Substitutions in a nanobody against a Vibrio outer membrane protein

The starting design is a nanobody (VHH) that meets its target, a Vibrio outer membrane protein with a beta-barrel domain, mainly through CDR2.

Target sequence: MKYIVQLILLMGLSFSAVANQQIGVGVGFHFGEKEIDQQWEDDMRLHGSIMYNQPGKLYTKAASDFKNYHTASAGFSIPVQPFEHGNASIGIGAGVLDYKYSDDSWVVSLMFASNLVYHNLGQGATIDFNSDMIALNYFISFIQ

Starting nanobody: EVQLVESGGGLVQAGGSLRLSCVASGITLEDNFLAWYRQPPGNERDWVATIYLSLTNYADSVKGRFTVSRDNAKNTLYLQMNSLEPEDTATYYCWDQQYNIWGQGTLVTVSS

Numbering runs sequentially along each chain. The binder's Phe33, Trp47, Thr50, Tyr52, Leu53, Leu55 and Asn57 gather around the target's Pro79 to Asn87 stretch, mostly a loop. Binder Asp31 and Gln98 hydrogen-bond to target Asn20, and binder Gln97 to target Asn120. Every structure and binding outcome here comes from computation, not experiment. The starting design is the first lead.

Mutant 1. With leucine in place of Asn32, asparagine in place of Tyr52 and aspartate in place of Asn57, predicted binding falls. No reliable pose emerges. The binder's Tyr52 lies against three target prolines, and a small polar side chain probably covers them poorly, though the substitutions cannot be separated.

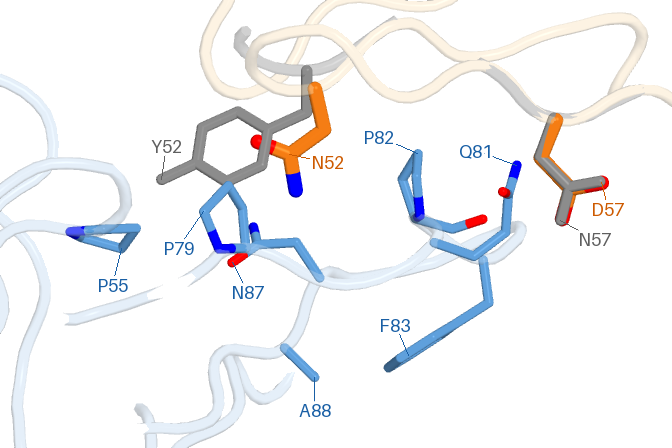
Asn52 and Asp57 overlaid on the lead's pose near target Pro55, Pro79 and Pro82, with old side chains gray, new ones orange and target residues blue. Here and below, any dashes link polar atoms that lie close in one sampled model; the text counts only contacts that most of the models share.

Mutant 2. Predicted affinity after phenylalanine in place of Leu55 and asparagine in place of Gln98 is reduced. In the lead, Leu55 touches target Pro79, Val80 and Pro82, and Gln98 hydrogen-bonds to the backbone of target Asn20. The mutant's placement is uncertain, so either change could be responsible.

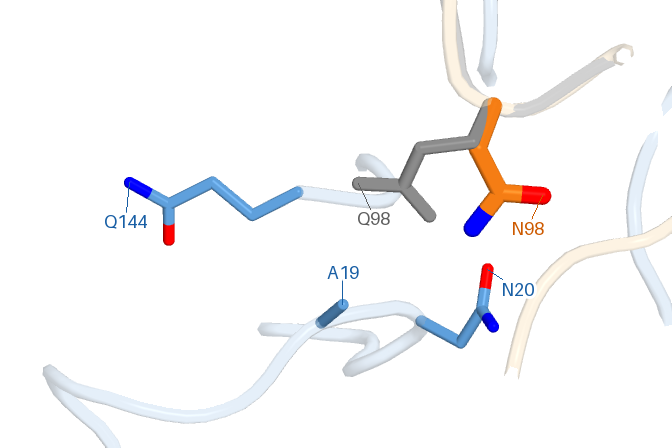
Asparagine in place of Gln98, overlaid on the lead's pose near target Asn20 and Gln144.

Mutant 3. Modelled binding, given methionine in place of Phe33 and histidine in place of Thr56, stays about level. The lead's Phe33 rests against target Pro82, Gly86 and Asn87, while its Thr56 is peripheral. Without a dependable pose, contacts cannot explain the tie, and the lead stays.

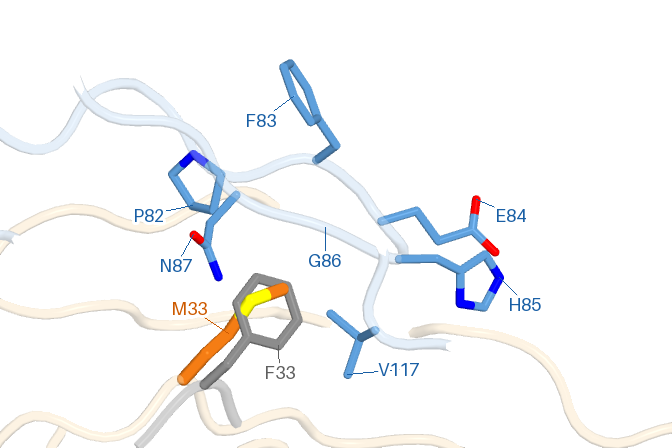
Methionine in place of Phe33, near target Pro82, Gly86 and Asn87.

Mutant 4. The binder bearing arginine in place of Asp31, phenylalanine in place of Tyr52 and valine in place of Leu53 is predicted to outperform the current lead. Arg31 keeps the backbone bond to target Asn20, reaches target Gln54 and Lys57 despite the latter's like charge, and hydrogen-bonds to the target's Pro55 backbone. Phe52 leaves target Asn20 but retains the prolines, and Val53 adds target Pro55. Better coverage of this patch may explain the gain. All three are carried forward.

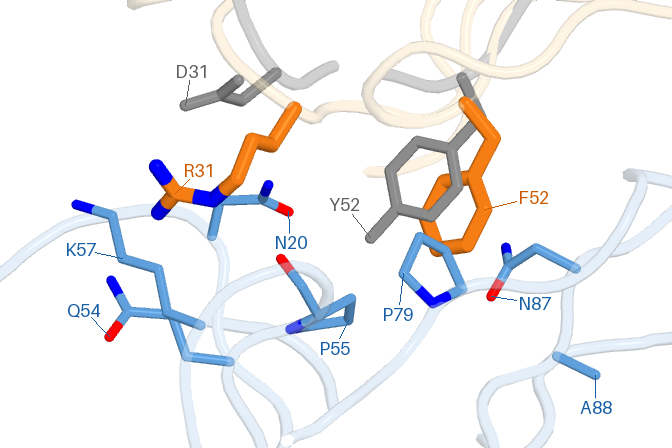
Phe52 and Arg31 in place of Tyr52 and Asp31, near target Asn20, Pro55, Lys57 and Pro79.

Mutant 5. With aspartate in place of Arg31 and tryptophan in place of Phe52, computed binding falls sharply. No trustworthy pose results. Aspartate lacks arginine's hydrogen-bond donors for the target's Pro55 backbone, and the larger ring may fit the prolines less well.

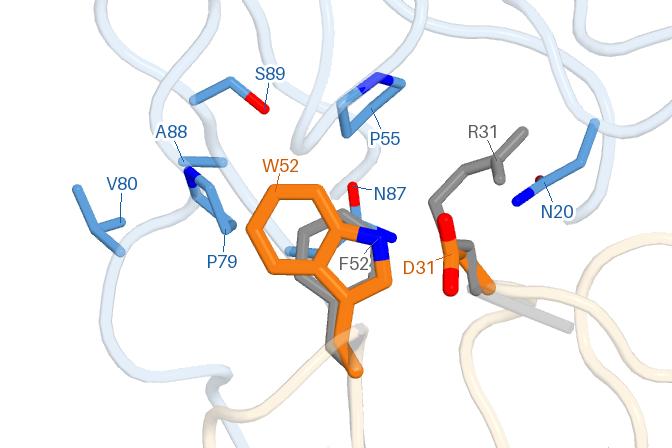
Trp52 and Asp31 overlaid on the lead's pose near target Asn20, Pro55 and Pro79.

Mutant 6. Predicted affinity after tyrosine in place of Phe52 and lysine in place of Leu55 is greatly reduced, with the pose unresolved. Tyrosine made similar contacts in the starting design, so suspicion falls more on lysine, which would bring a charge to the target's nonpolar Pro79 and Val80.

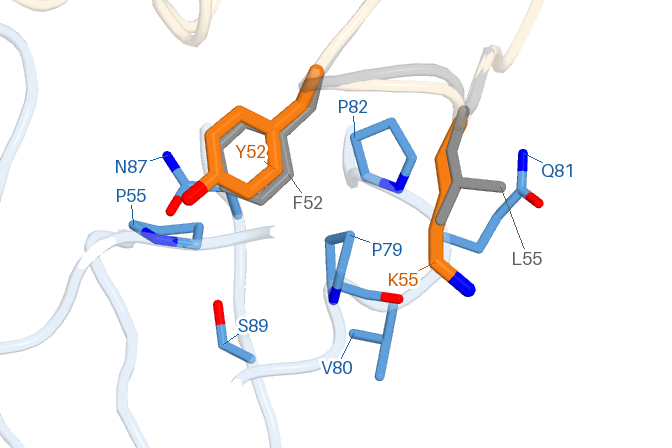
Tyr52 and Lys55 overlaid on the lead's pose near target Pro79, Val80 and Pro82.

Mutant 7. Expected binding, given glutamine in place of Arg31 and serine in place of Phe33, stays about level. Gln31 only grazes target Asn20, Pro55 and Lys57, and Ser33 only brushes target Asn87, while binder Gln98 settles against target Asn20. The contacts do not explain the tie, which suggests neither original side chain is essential here. The lead is unchanged.

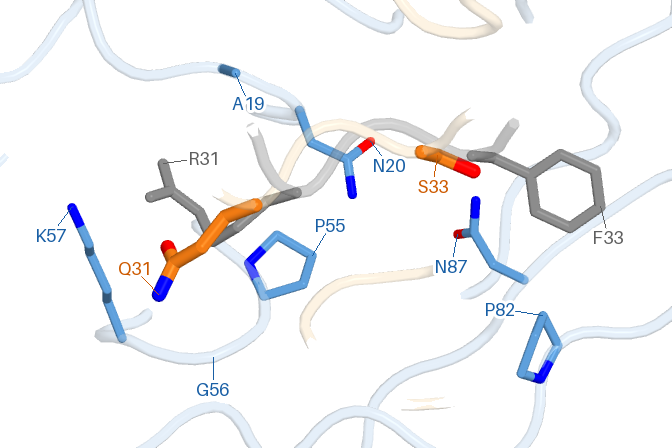
Gln31 and Ser33 in place of Arg31 and Phe33, near target Asn20, Lys57 and Asn87.

Mutant 8. The binder bearing glutamine in place of Phe52 and tyrosine in place of Asn57 is predicted to fall far short of the current lead. Its position is unclear. It gives up both the ring that covers the target's prolines and the amide that bonds to the target's Pro82 backbone, and either could matter.

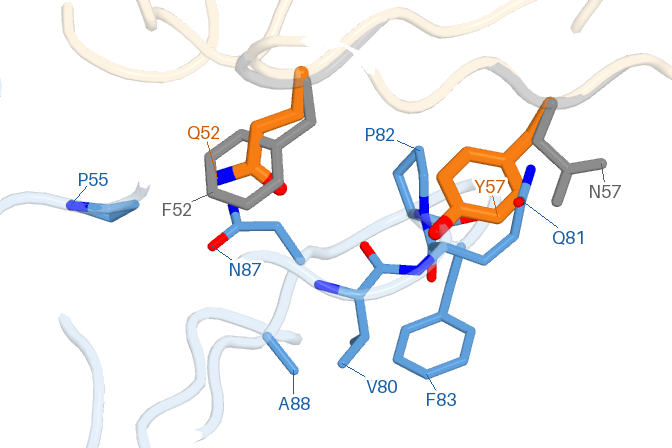
Gln52 and Tyr57 overlaid on the lead's pose near target Pro55, Pro82 and Asn87.

Mutant 9. With tyrosine in place of Thr50 and glutamate in place of Val53, modelled binding falls steeply, and no convincing pose appears. Tyrosine may crowd target Pro82, where the small threonine sits, while glutamate would put a charge against target Pro55 and Pro79.

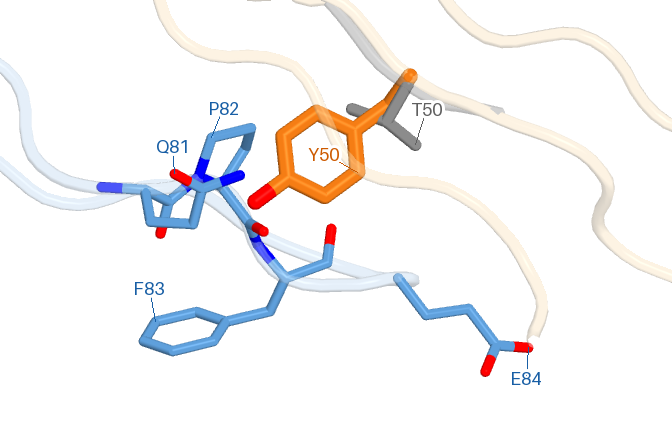
Tyrosine in place of Thr50, overlaid on the lead's pose near target Pro82 and Glu84.

Mutant 10. Predicted affinity after glycine in place of Asn32 and valine in place of Thr50 is improved. Val50 keeps the contact with target Pro82, trading a hydroxyl for a methyl that plausibly suits the proline better. Gly32 loses a hydrogen bond to target Asn20, but binder Thr28 gains one through its backbone, perhaps because CDR1 is more flexible. Binder Gln97 also reaches target Ile143. Both substitutions enter the lead.

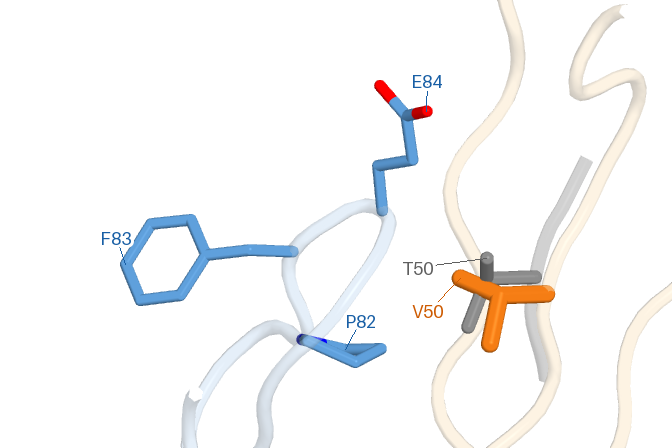
Valine in place of Thr50, beside target Pro82, Phe83 and Glu84.

Mutant 11. Computed binding, given proline in place of Phe33 and tyrosine in place of Asn57, drops heavily, without a credible pose. Since serine and methionine at binder position 33 appeared in level mutants, proline's backbone constraint is a likelier problem than losing the ring. Tyr57, shared with mutant 8, may also disrupt the bond to target Pro82.

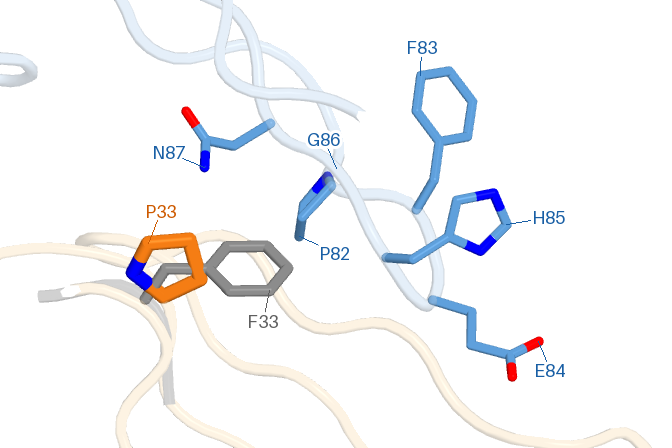
Proline in place of Phe33, overlaid on the lead's pose near target His85, Gly86 and Asn87.

Mutant 12. The binder bearing phenylalanine in place of Leu29, tyrosine in place of Leu55 and valine in place of Asn57 is predicted to underperform the current lead badly. Its pose is unsettled. The lead's Leu29 hardly meets the target, but Tyr55 adds bulk beside target Pro79 and Val80, and Val57 has no side-chain donor for the target's Pro82 backbone.

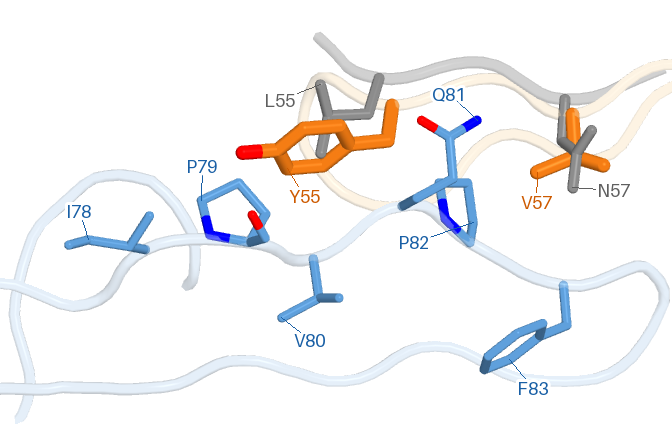
Tyr55 and Val57 overlaid on the lead's pose near target Pro79, Val80 and Pro82.

Mutant 13. With tryptophan in place of Phe52 and valine in place of Leu55, expected binding falls sharply. Trp52 keeps its predecessor's contacts and adds target Ala88, while Val55 slips from target Pro79 and Val80 toward Gln81. Binder Asn57 and Gln97 gain contacts, but backbone hydrogen bonds vanish from binder Thr28 and Glu30 to target Asn20, and from binder Thr56 to target Gln81. Those losses may outweigh the gains.

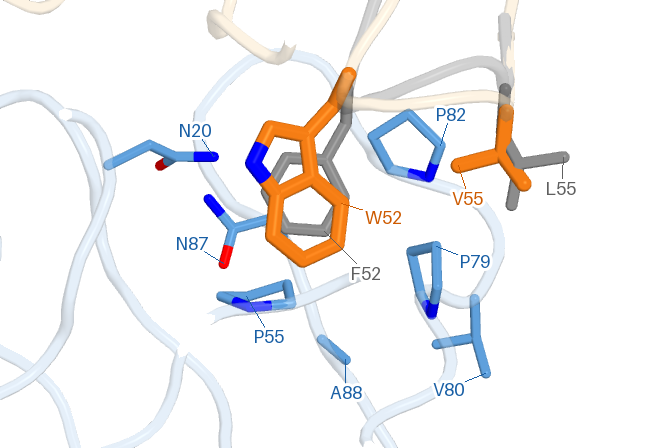
Trp52 and Val55 in place of Phe52 and Leu55, near target Pro79, Val80, Pro82 and Ala88.

Mutant 14. Predicted affinity after isoleucine in place of Gly32 and leucine in place of Gln97 is much reduced, and no firm pose is found. Leucine cannot reproduce glutamine's side-chain hydrogen bonding near target Asn87 and His119, and branched isoleucine may restrict CDR1.

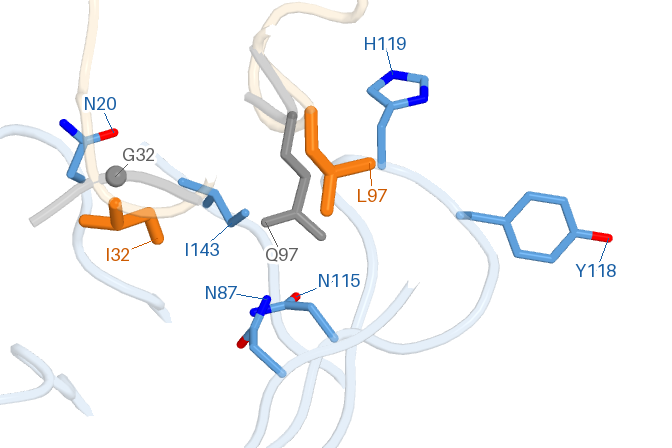
Leu97 and Ile32 overlaid on the lead's pose near target Asn20, Asn87 and His119.

Mutant 15. Modelled binding, given asparagine in place of Gln97 and lysine in place of Gln98, drops steeply. The pose is doubtful. The shorter Asn97 may not span target Asn87 and His119, and Lys98 would add charge where glutamine touches target Ile143 and bonds to the target's Gln144 backbone.

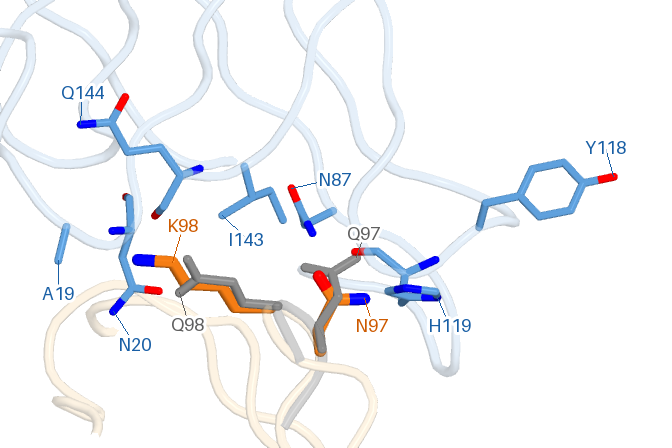
Asn97 and Lys98 overlaid on the lead's pose near target Asn87, His119, Ile143 and Gln144.

Mutant 16. The binder bearing tryptophan in place of Leu29 and aspartate in place of Asn100 is predicted to trail the current lead by far, with no reliable placement. In the lead, Leu29 just skims target Asn20 and Asn100 leans on target His119. These sparse contacts do not explain so large a loss.

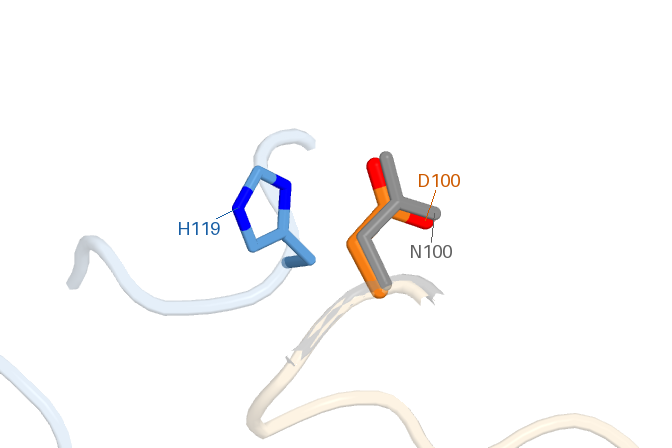
Aspartate in place of Asn100, overlaid on the lead's pose beside target His119.

Mutant 17. With alanine in place of Thr28 and asparagine in place of Gln98, predicted binding rises substantially. Ala28 preserves the backbone bond to target Asn20. Asn98 stays against target Ile143 and exchanges the bond to target Gln144 for one to Asn20 and a backbone pairing with Asn120. Binder Tyr37 now bonds to target Glu84 and binder Trp95 meets target His85, though binder Arg31 and Gln97 shed some contacts. The shorter amide may let the binder seat better, but it also appeared in mutant 2, so its partners probably matter. Both substitutions are kept.

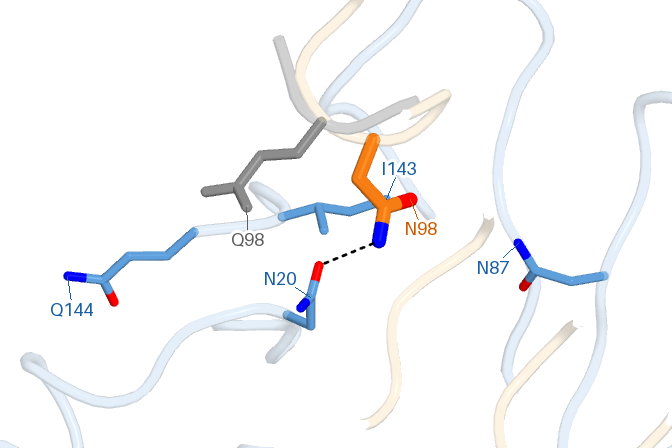
Asparagine in place of Gln98, near target Asn20, Ile143 and Gln144.

Mutant 18. Predicted affinity after methionine in place of Phe33 and arginine in place of Thr56 is greatly reduced. Arg56 retains the backbone bond to target Gln81. Met33 keeps target Gly86 and Asn87 but trades His85 for Val117. Binder Tyr37 loses its packing against target Glu84, and binder Trp95 leaves target His85 and His119. The ring may support this cluster in the current lead, although arginine's share is unknown.

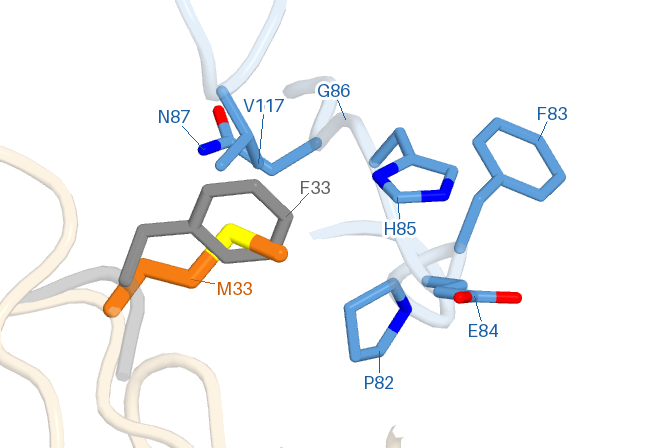
Methionine in place of Phe33, near target His85, Gly86, Asn87 and Val117.

The best design is mutant 17, which carries Ala28, Arg31, Gly32, Val50, Phe52, Val53 and Asn98. It has a confidently modelled interface and is predicted to bind far better than the start.

Final sequence: EVQLVESGGGLVQAGGSLRLSCVASGIALERGFLAWYRQPPGNERDWVAVIFVSLTNYADSVKGRFTVSRDNAKNTLYLQMNSLEPEDTATYYCWDQNYNIWGQGTLVTVSS

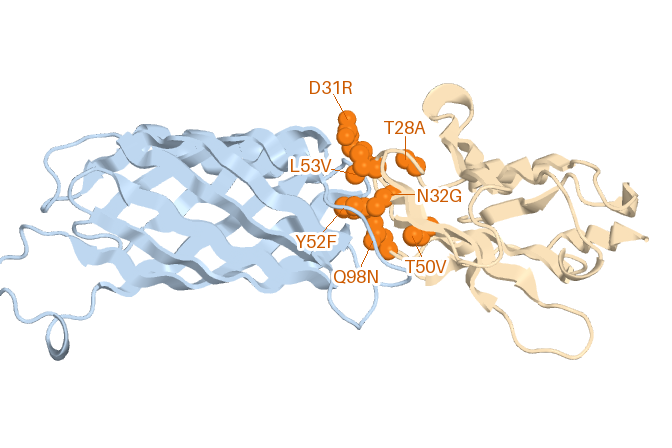
The final complex, with the target pale blue, the binder pale orange and side chains that differ from the start as orange spheres.

The predictions favor a nonpolar CDR2 face over the target's Pro55, Pro79, Val80 and Pro82: phenylalanine at binder position 52, valine at 50 and 53, and leucine at 55. Binder Asn57 supplies a hydrogen bond to the target's Pro82 backbone. Around target Glu84 and His85, they favor the binder's aromatic Phe33, Tyr37, Trp47 and Trp95. Target Asn20, His119 and Asn120 are served by the CDR1 backbone, with small residues at 28 and 32, and by neutral amides at binder positions 97, 98 and 100. Binder Arg31 bonds to the target's backbone but appears replaceable.

The predictions argue against charge at binder positions 53 and 55, rings at 29, 50, 55 and 57, tryptophan or small polar residues at 52, and proline at 33. Because every mutant combines substitutions, each preference remains an inference.